Client: The target is the 8-methylmenaquinol:fumarate reductase membrane anchor subunit: MKVAYWPGCVSRGFTPELHGSMAKIAPLLDIELIELDRGSCCGAGVIAEHSQELADTLNARTFALAQQTDGHMMMNICSTCQGAQTECQERLDANAEYRAIVNETLSEDGLTYEKGITNKNLLWLLVEDFGLDELRSRVKRPLTNLRVGPFYGCYIVRPEDRLGIDHVKPRDTYLSLLIEALGGTVIEYAGMHKCCGFPIVTMNKEASLKQAGRHLGDAKDADADCVVTPCPLCHLNLDLQQPGAEKITGRVLDMPVLHLPQLVGLALGLSPKDLGLGRHVVKPTSVIDWSSSVVAGVGAGDRGW

The starting minibinder, 78 residues long, is: SLEEFLRAFYFDHVFILKKYKRKYPKKNGLTVIVYSDEGESLEVEYGIYHVNPKIRKELERVIREYAKELGFAKVEIL

A model of the two together, with the target as the first chain:
């Protein structure tokens, strides 16, 4: 499988372990990444709030770069990029006059946005296009006894029409299905489909920290060893801000927050070091201890196996 | 205020170099230097690379507007 790969700016700056882990798992899955190294930020947030046309032009440019590749589709590793890019595509495809305005700006680079490119987050690609049975066949180290809490965030499961209700399985079940396919134990908790609090961090830091602490606390109370998310912004709000959340809630959380490619990489036999787990603010001790203990002991009783 | 500026850059998927001492990609993107009233400065690189002059002009306008909204005294864009 060959894809036009948009790693996103967050994964190359704040969370380089996200792009790094994606680059390591891709060859183990026979996924060829055609990196869009000239791509740009999806403009979600401040840019879109000040100029929707500017944000749409940035995303249309990224789509145009992907259209110049021989990739089967465009793939991203950021749920926020998925949301912003989907909305951009909807606006451009619905309004030919608006598309012409955006394409006039792109023409200075010899680029043109054309309707018809598919863009999927890694989570959607693995379930819908790669397939869970194919993923199972590639597992070298089942996540046996690893208790994993899903954290979808809001951009990949909302609005409801993004859930792909016409699919065999709803997209808001995909993390649970993937965890099970990797041999892990799904830990369900109240916050797993809710927002991480990142969108309100600039308006009310205290509310954002309380929200992050609530979700992590619920996952800990449900006995999760770690949380996994397909969004680096959710990762940052749950990991980077976790010490602050502990202070404001008065609670020790100590909850590892993994990027999706890191979880997949563990099951493919990659080490915590290969996957950059040491870069997290909250040291993923439970995951490191799990990976060190997966060498099977012999449990044959008195028969000496 | 500086912490507020750093939080806003999460929306724009930008790099925070001085706080985390991480390496960042080549300076092909927009480098923004903001100055506080206390005389502190922060250098941040937006993950917006290889854009044409038309796009760059609009990006610079938006970044300056946002920095003013956050109360920074001065902004340099490279």
């Amino acid at each position: 499988m060959k894809v036009a790969y948009w790693p996103g700016c967050v994964s190359r700056g704040f969370t380089p372990e996200l792009h790094g882990s994606m680059a390591k798992i891709a060859p183990l899955l026979d996924i060829e990444l055609i990196e869009l190294d000239r791509g740009s930020c999806c403009g979600a947030g401040v840019i879109a709030e000040h100029s929707q046309e500017l944000a749409d032009t940035l995303n249309a440019r990224t789509f145009a770069l992907a259209q110049q590749t021989d990739g089967h589709m465009m793939m991203n590793i950021c749920s926020t990029c998925q949301g912003a890019q989907t909305e951009c595509q909807e606006r451009l495809d619905a309004n030919a006059e608006y598309r012409a305005i955006v394409n006039e700006t792109l023409s200075e680079d010899g680029l043109t946005y054309e309707k018809g490119i598919t863009n999927k987050n890694l989570l959607w690609l693995l379930v819908e296009d790669f397939g869970l049975d194919e993923l199972r066949s590639r597992v070298k180290r089942p996540l046996t006894n690893l208790r994993v809490g899903p954290f979808y965030g809001c951009y990949i499961v909302r609005p409801e029409d993004r859930l792909g209700i016409d699919h065999v399985k709803p997209r808001d079940t995909y993390l649970s299905l993937l965890i099970e396919a990797l041999g892990g134990t799904v830990i369900e908790y109240a916050g797993m489909h809710k927002c991480c609090g990142f969108p309100i961090v600039t308006m009310n830091k205290e509310a954002s920290l309380k929200q992050a602490g609530r979700h992590l606390g619920d996952a800990k109370d449900a006995d999760a060893d770690c949380v996994v998310t397909p969004c680096p912004l959710c990762h940052l709000n749950l990991d980077l801000q976790q010490p602050g959340a502990e202070k404001i809630t008065g609670r020790v959380l100590d909850m590892p927050v993994l990027h999706l490619p890191q979880l997949v990489g563990l099951a493919l036999g990659l080490s915590p070091k290969d996957l950059g787990l040491g870069r997290h603010v909250v040291k993923p001790t439970s995951v490191i201890d799990w990976s060190s203990s997966v060498v099977a002991g012999v449990g044959a009783g008195d028969r000496g196996w | 205020s500086l912490e507020e500026f750093l939080r806003a850059f999460y929306f724009d998927h930008v790099f925070i170099l001085k706080k985390y001492k991480r390496k960042y990609p080549k300076k092909n993107g927009l480098t923004v230097i903001v100055y506080s009233d206390e005389g502190e400065s922060l250098e941040v690189e937006y993950g917006i690379y290889h854009v044409n002059p038309k796009i760059r002009k609009e990006l610079e306008r938006v970044i300056r507007e946002y920095a003013k909204e956050l109360g920074f005294a001065k902004v340099e864009i490279l």

Where does it sit?

Consultant: Across a mostly helical surface that includes the target's F14, V46, H50, L54, R61, T105, D109 and L233. All structures and binding effects here come from prediction, with no laboratory measurement behind them.

Client: The first trial mutates the binder with A8S+Y46L. A8, in helix 1, grazes the target's V46 and T202, while Y46, on a strand, has no lasting contact.

Consultant: The pair is favored by the calculation and becomes the reference, the design to beat. S8 only brushes target T202, and L46 stays uninvolved. Binder Y49 gains a backbone hydrogen bond to target S40, so the benefit may be indirect.

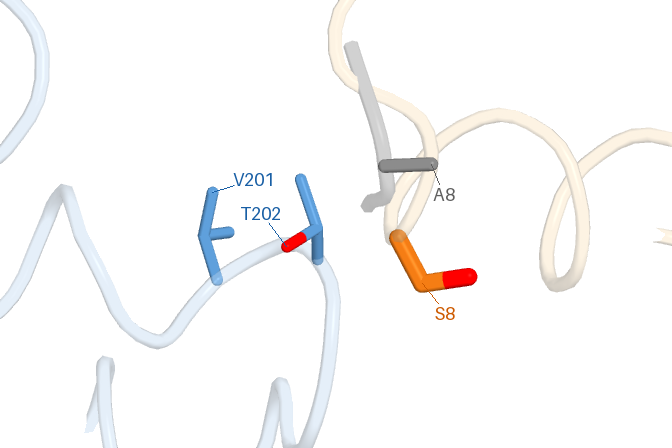
A8S beside target V201 and T202, with the old side chain gray, the new one orange and target residues blue. Throughout, dashed lines are the polar contacts of just the one model drawn; only those that persist from model to model count as bonds in the text.

Client: What about D12M+H13N+Y66H? In a binder loop, D12 has no steady partner and H13 skims target F14 and L233. Y66, in helix 3, rests on target V46 and H50.

Consultant: This is superior by the score and carries forward. M12 reaches target C41 and I47, N13 meets target F14, and H66 keeps the tyrosine's partners. Trading a charge for methionine plausibly suits those nonpolar neighbors, though no mutation is isolated.

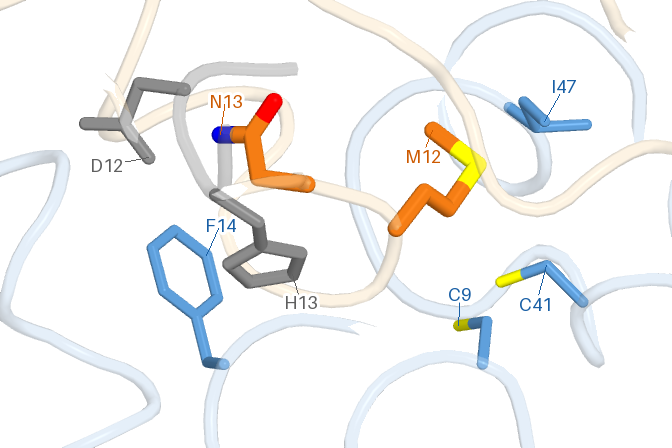
D12M and H13N with target C9, F14, C41 and I47.

Client: And H50Y+I55V? Binder loop residue H50 lies against target R38 and hydrogen-bonds through its backbone to target R61. I55, in helix 3, leans on target T57 and T105.

Consultant: It is predicted to be deleterious, so the reference stays. Y50 preserves both interactions, but V55 only grazes its neighbors. The shorter side chain may leave a gap.

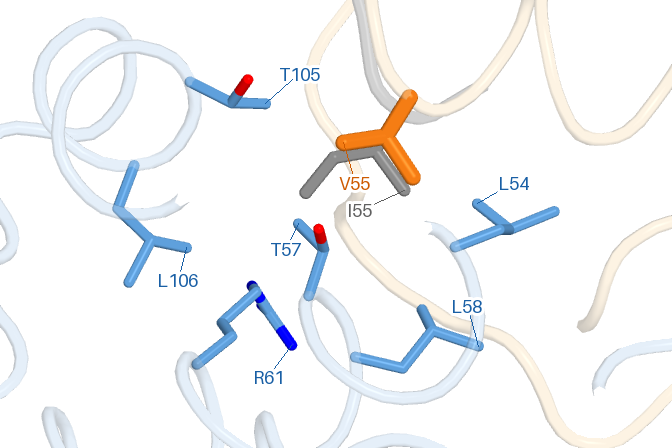
I55V among target L54, T57, L58 and T105.

Client: Next is N13H+V51D+H66L. N13 touches target F14, loop residue V51 brushes target S40, L58 and R61, and H66 meets target V46 and H50.

Consultant: The predicted effect is neutral, and the reference stands. The pose shifts: H13 meets target A44, T80 and L233, D51 skims target D109, and L66 retains only V46. Binder E3 loses its salt bridge to target K205. Gains and losses may cancel.

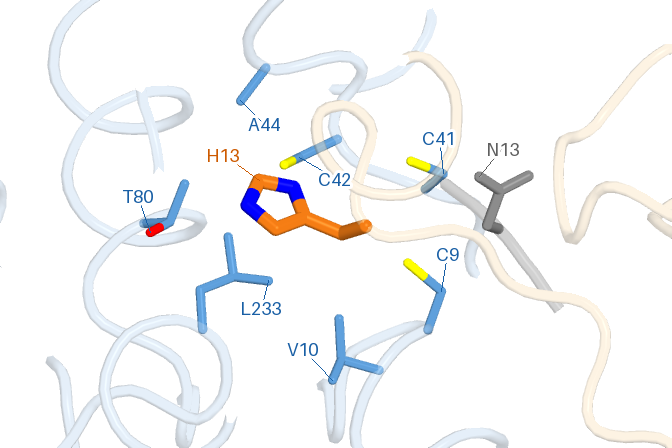
N13H near target A44, T80 and L233.

Client: How does F11K+G47E+R61E fare? Loop residue F11 nestles against target A44, G45, F198 and L233. G47, in another loop, shares a backbone hydrogen bond with target C41, and the binder's R61, in helix 3, grazes target S51.

Consultant: It is strongly disfavored by the calculation and dropped. No reliable pose emerges, so there are no new contacts to read. Lysine may suit that greasy patch poorly, or glutamate may crowd the backbone pairing, but neither can be singled out.

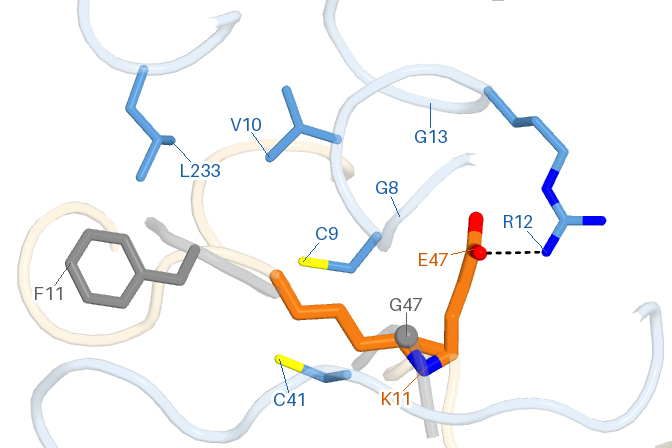
F11K and G47E with target C9, V10, C41 and L233.

Client: What of E3I+N13D+L59D? E3, in helix 1, pairs with target K205, N13 touches target F14, and L59, in helix 3, sits against target I47 and L54.

Consultant: It is far inferior by the score and also dropped, with no trustworthy placement. Two carboxylates beside hydrophobic partners could be costly, since burial strips away their water. The lost salt bridge is less suspect, given the neutral fourth trial.

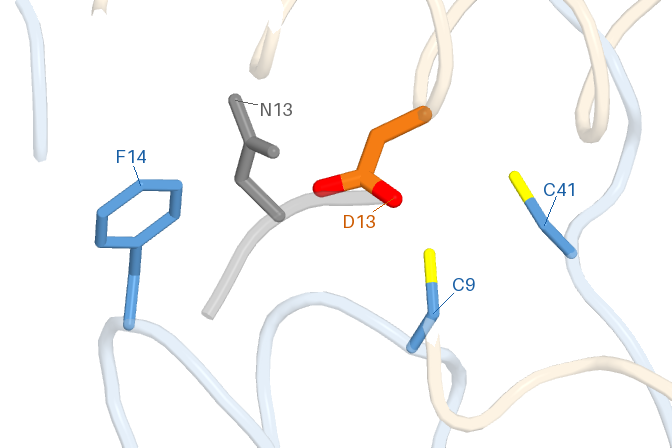
N13D with target C9, F14 and C41.

Client: Then N28K+F72I, both in binder loops and neither in steady contact?

Consultant: This is predicted to be beneficial and becomes the reference. Neither new residue engages the target. Elsewhere, binder R7 hydrogen-bonds to the backbone of target V201, binder I16 meets target F14, and binder P25 meets target R12. The loops may settle differently, but the contacts don't show why.

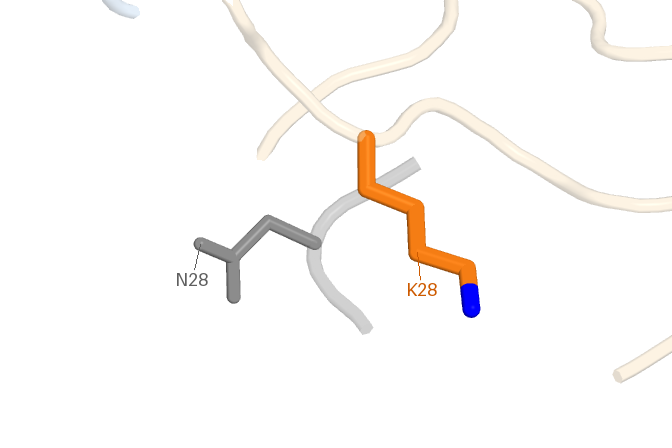
N28K, with no target residue near enough to draw.

Client: Consider Y24N+K54I+H66V. Loop residue Y24 skims target S11, R12 and H19. In helix 3, K54 touches target T105, and H66 touches target V46 and H50.

Consultant: The score is essentially level, so the reference holds. N24 loses touch, I54 adds target E108, and V66 keeps both partners. Position 66 apparently needs no ring.

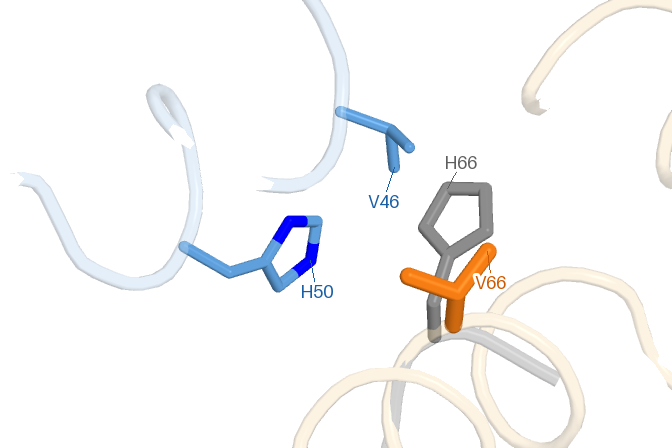
H66V beside target V46 and H50.

Client: And E3F+N52H? E3 has its salt bridge to target K205. Loop residue N52 hydrogen-bonds to target D109 and the backbone of T105, and touches E108.

Consultant: The calculation disfavors it, and it is set aside. F3 finds no partner, while H52 trades both hydrogen bonds for one to target E108. Asparagine's compact amide probably fits better, though the mutation at position 3 may contribute.

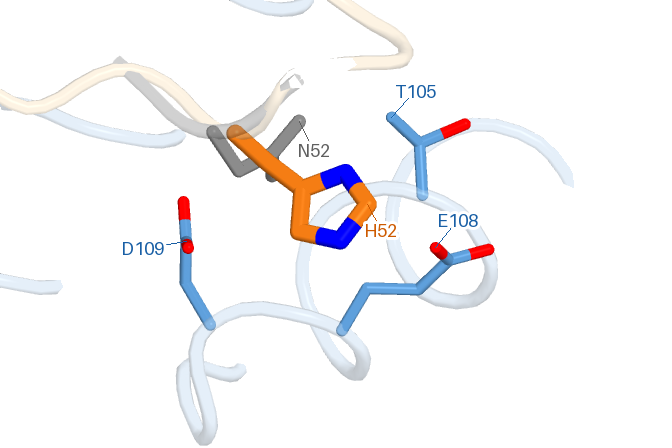
N52H with target T105, E108 and D109.

Client: What happens with F11D+E69D? F11 contacts target A44, F198 and L233, and E69, in helix 3, hydrogen-bonds to target H50.

Consultant: It is predicted to be neutral and is not kept. D11 still touches target L233 and hydrogen-bonds to the backbone of target G45. D69 withdraws from target H50, but binder E65 and H66 bond to it instead, perhaps compensating. So charge at position 11 can be tolerated.

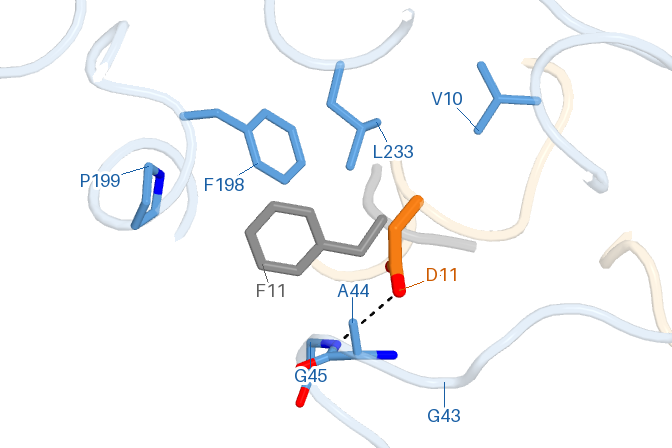
F11D among target A44, G45, F198 and L233.

Client: Next, F9T+K27M, in binder loops. F9 rests on target V46, and K27 brushes target D37.

Consultant: The calculation has no real preference, leaving the reference in place. Neither replacement holds a contact, while binder Y10 gains target F14. The F9 contact seems dispensable.

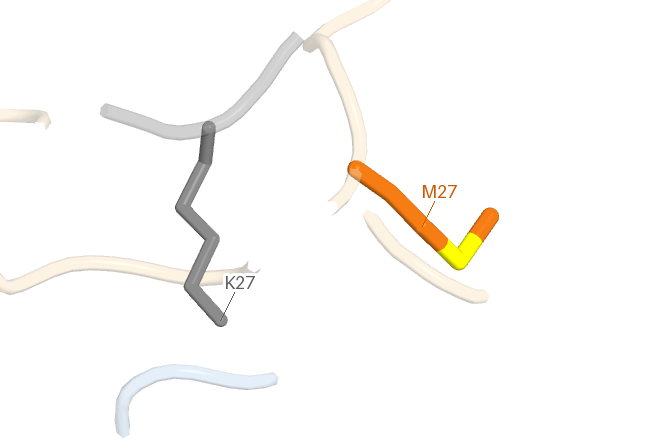
K27M, with no target residue within drawing range.

Client: How about F11M+E65D? F11 again lies against target A44, F198 and L233, and E65, in helix 3, touches target H50.

Consultant: The pair is equivalent by the score and is not adopted. M11 meets target T80 and L233, while the shorter D65 hardly reaches target H50. Flexible, nonpolar methionine seems an adequate substitute for the ring.

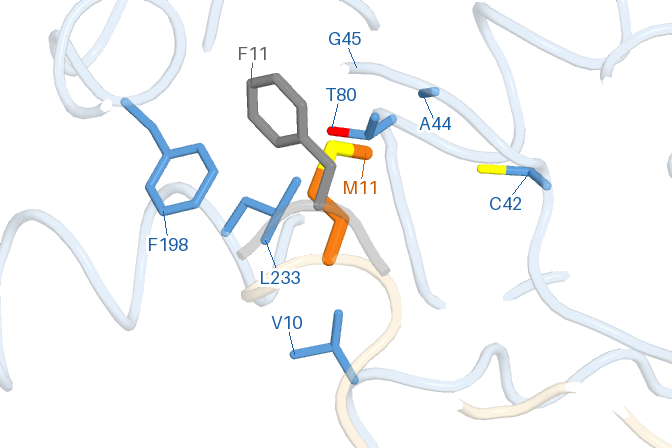
F11M near target A44, T80, F198 and L233.

Client: And Y20H+V51F? Y20, in helix 2, lies on target L240 and V281, while V51 grazes target S40, L58 and R61.

Consultant: It is inferior by the score, so the reference remains. F51 presses on all three neighbors, but H20 loses its nonpolar partners, and binder G47 loses its backbone bond to target C41. The smaller, more polar histidine may cover too little, or phenylalanine may displace the loop.

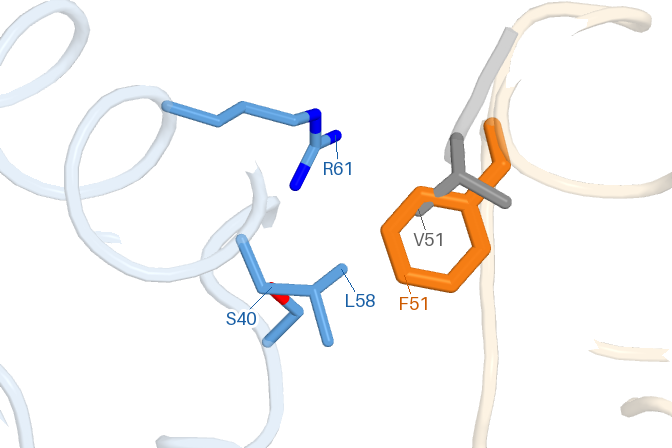
V51F against target S40, L58 and R61.

Client: What about F15E+I16L+G47P? In helix 2, F15 has no lasting contact and I16 touches target F14. G47 has its backbone bond to target C41.

Consultant: The calculation favors it, and it becomes the reference. P47 keeps that bond and adds target C9, perhaps also stiffening the loop. E15 makes no contact. Binder L16, L17 and R22 gather around target F14, and R22 hydrogen-bonds to the backbone of target R279. These gains may outweigh losing M12's contacts and E3's salt bridge, but the three mutations share the credit.

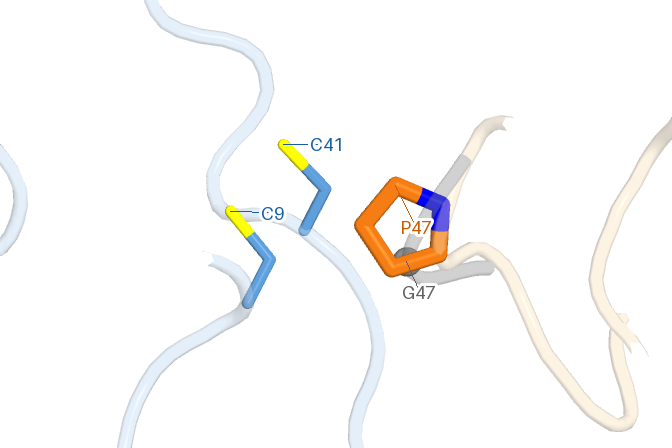
G47P beside target C9 and C41.

Client: Which design is best overall?

Consultant: That one, combining A8S+Y46L, D12M+H13N+Y66H, N28K+F72I and F15E+I16L+G47P. It is far superior to the start by the score, with a confidently predicted interface: SLEEFLRSFYFMNVELLKKYKRKYPKKKGLTVIVYSDEGESLEVELPIYHVNPKIRKELERVIREHAKELGIAKVEIL

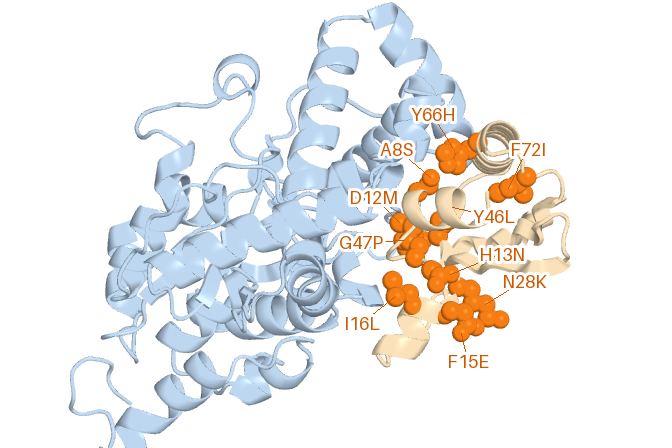
The final complex, with the target pale blue, the binder pale orange and side chains differing from the start as orange spheres.

Client: So what does this target want?

Consultant: The predictions favor nonpolar cover for target F14, L240 and V281 from binder L16, L17 and Y20, and hydrophobic bulk at binder I55 and L59 against the target's helices. They favor backbone hydrogen bonds from the binder's 47–50 loop to target C41, S40 and R61, with proline welcome at 47, and asparagine at 52 for target T105 and D109. Binder positions 11 and 66 contact the target but accept varied side chains.

Mutations always come in groups here, so the warnings are tentative. The predictions argue against acidic residues at binder positions 47 and 59, shortening I55, histidine at 20 or 52, and extra bulk at 51.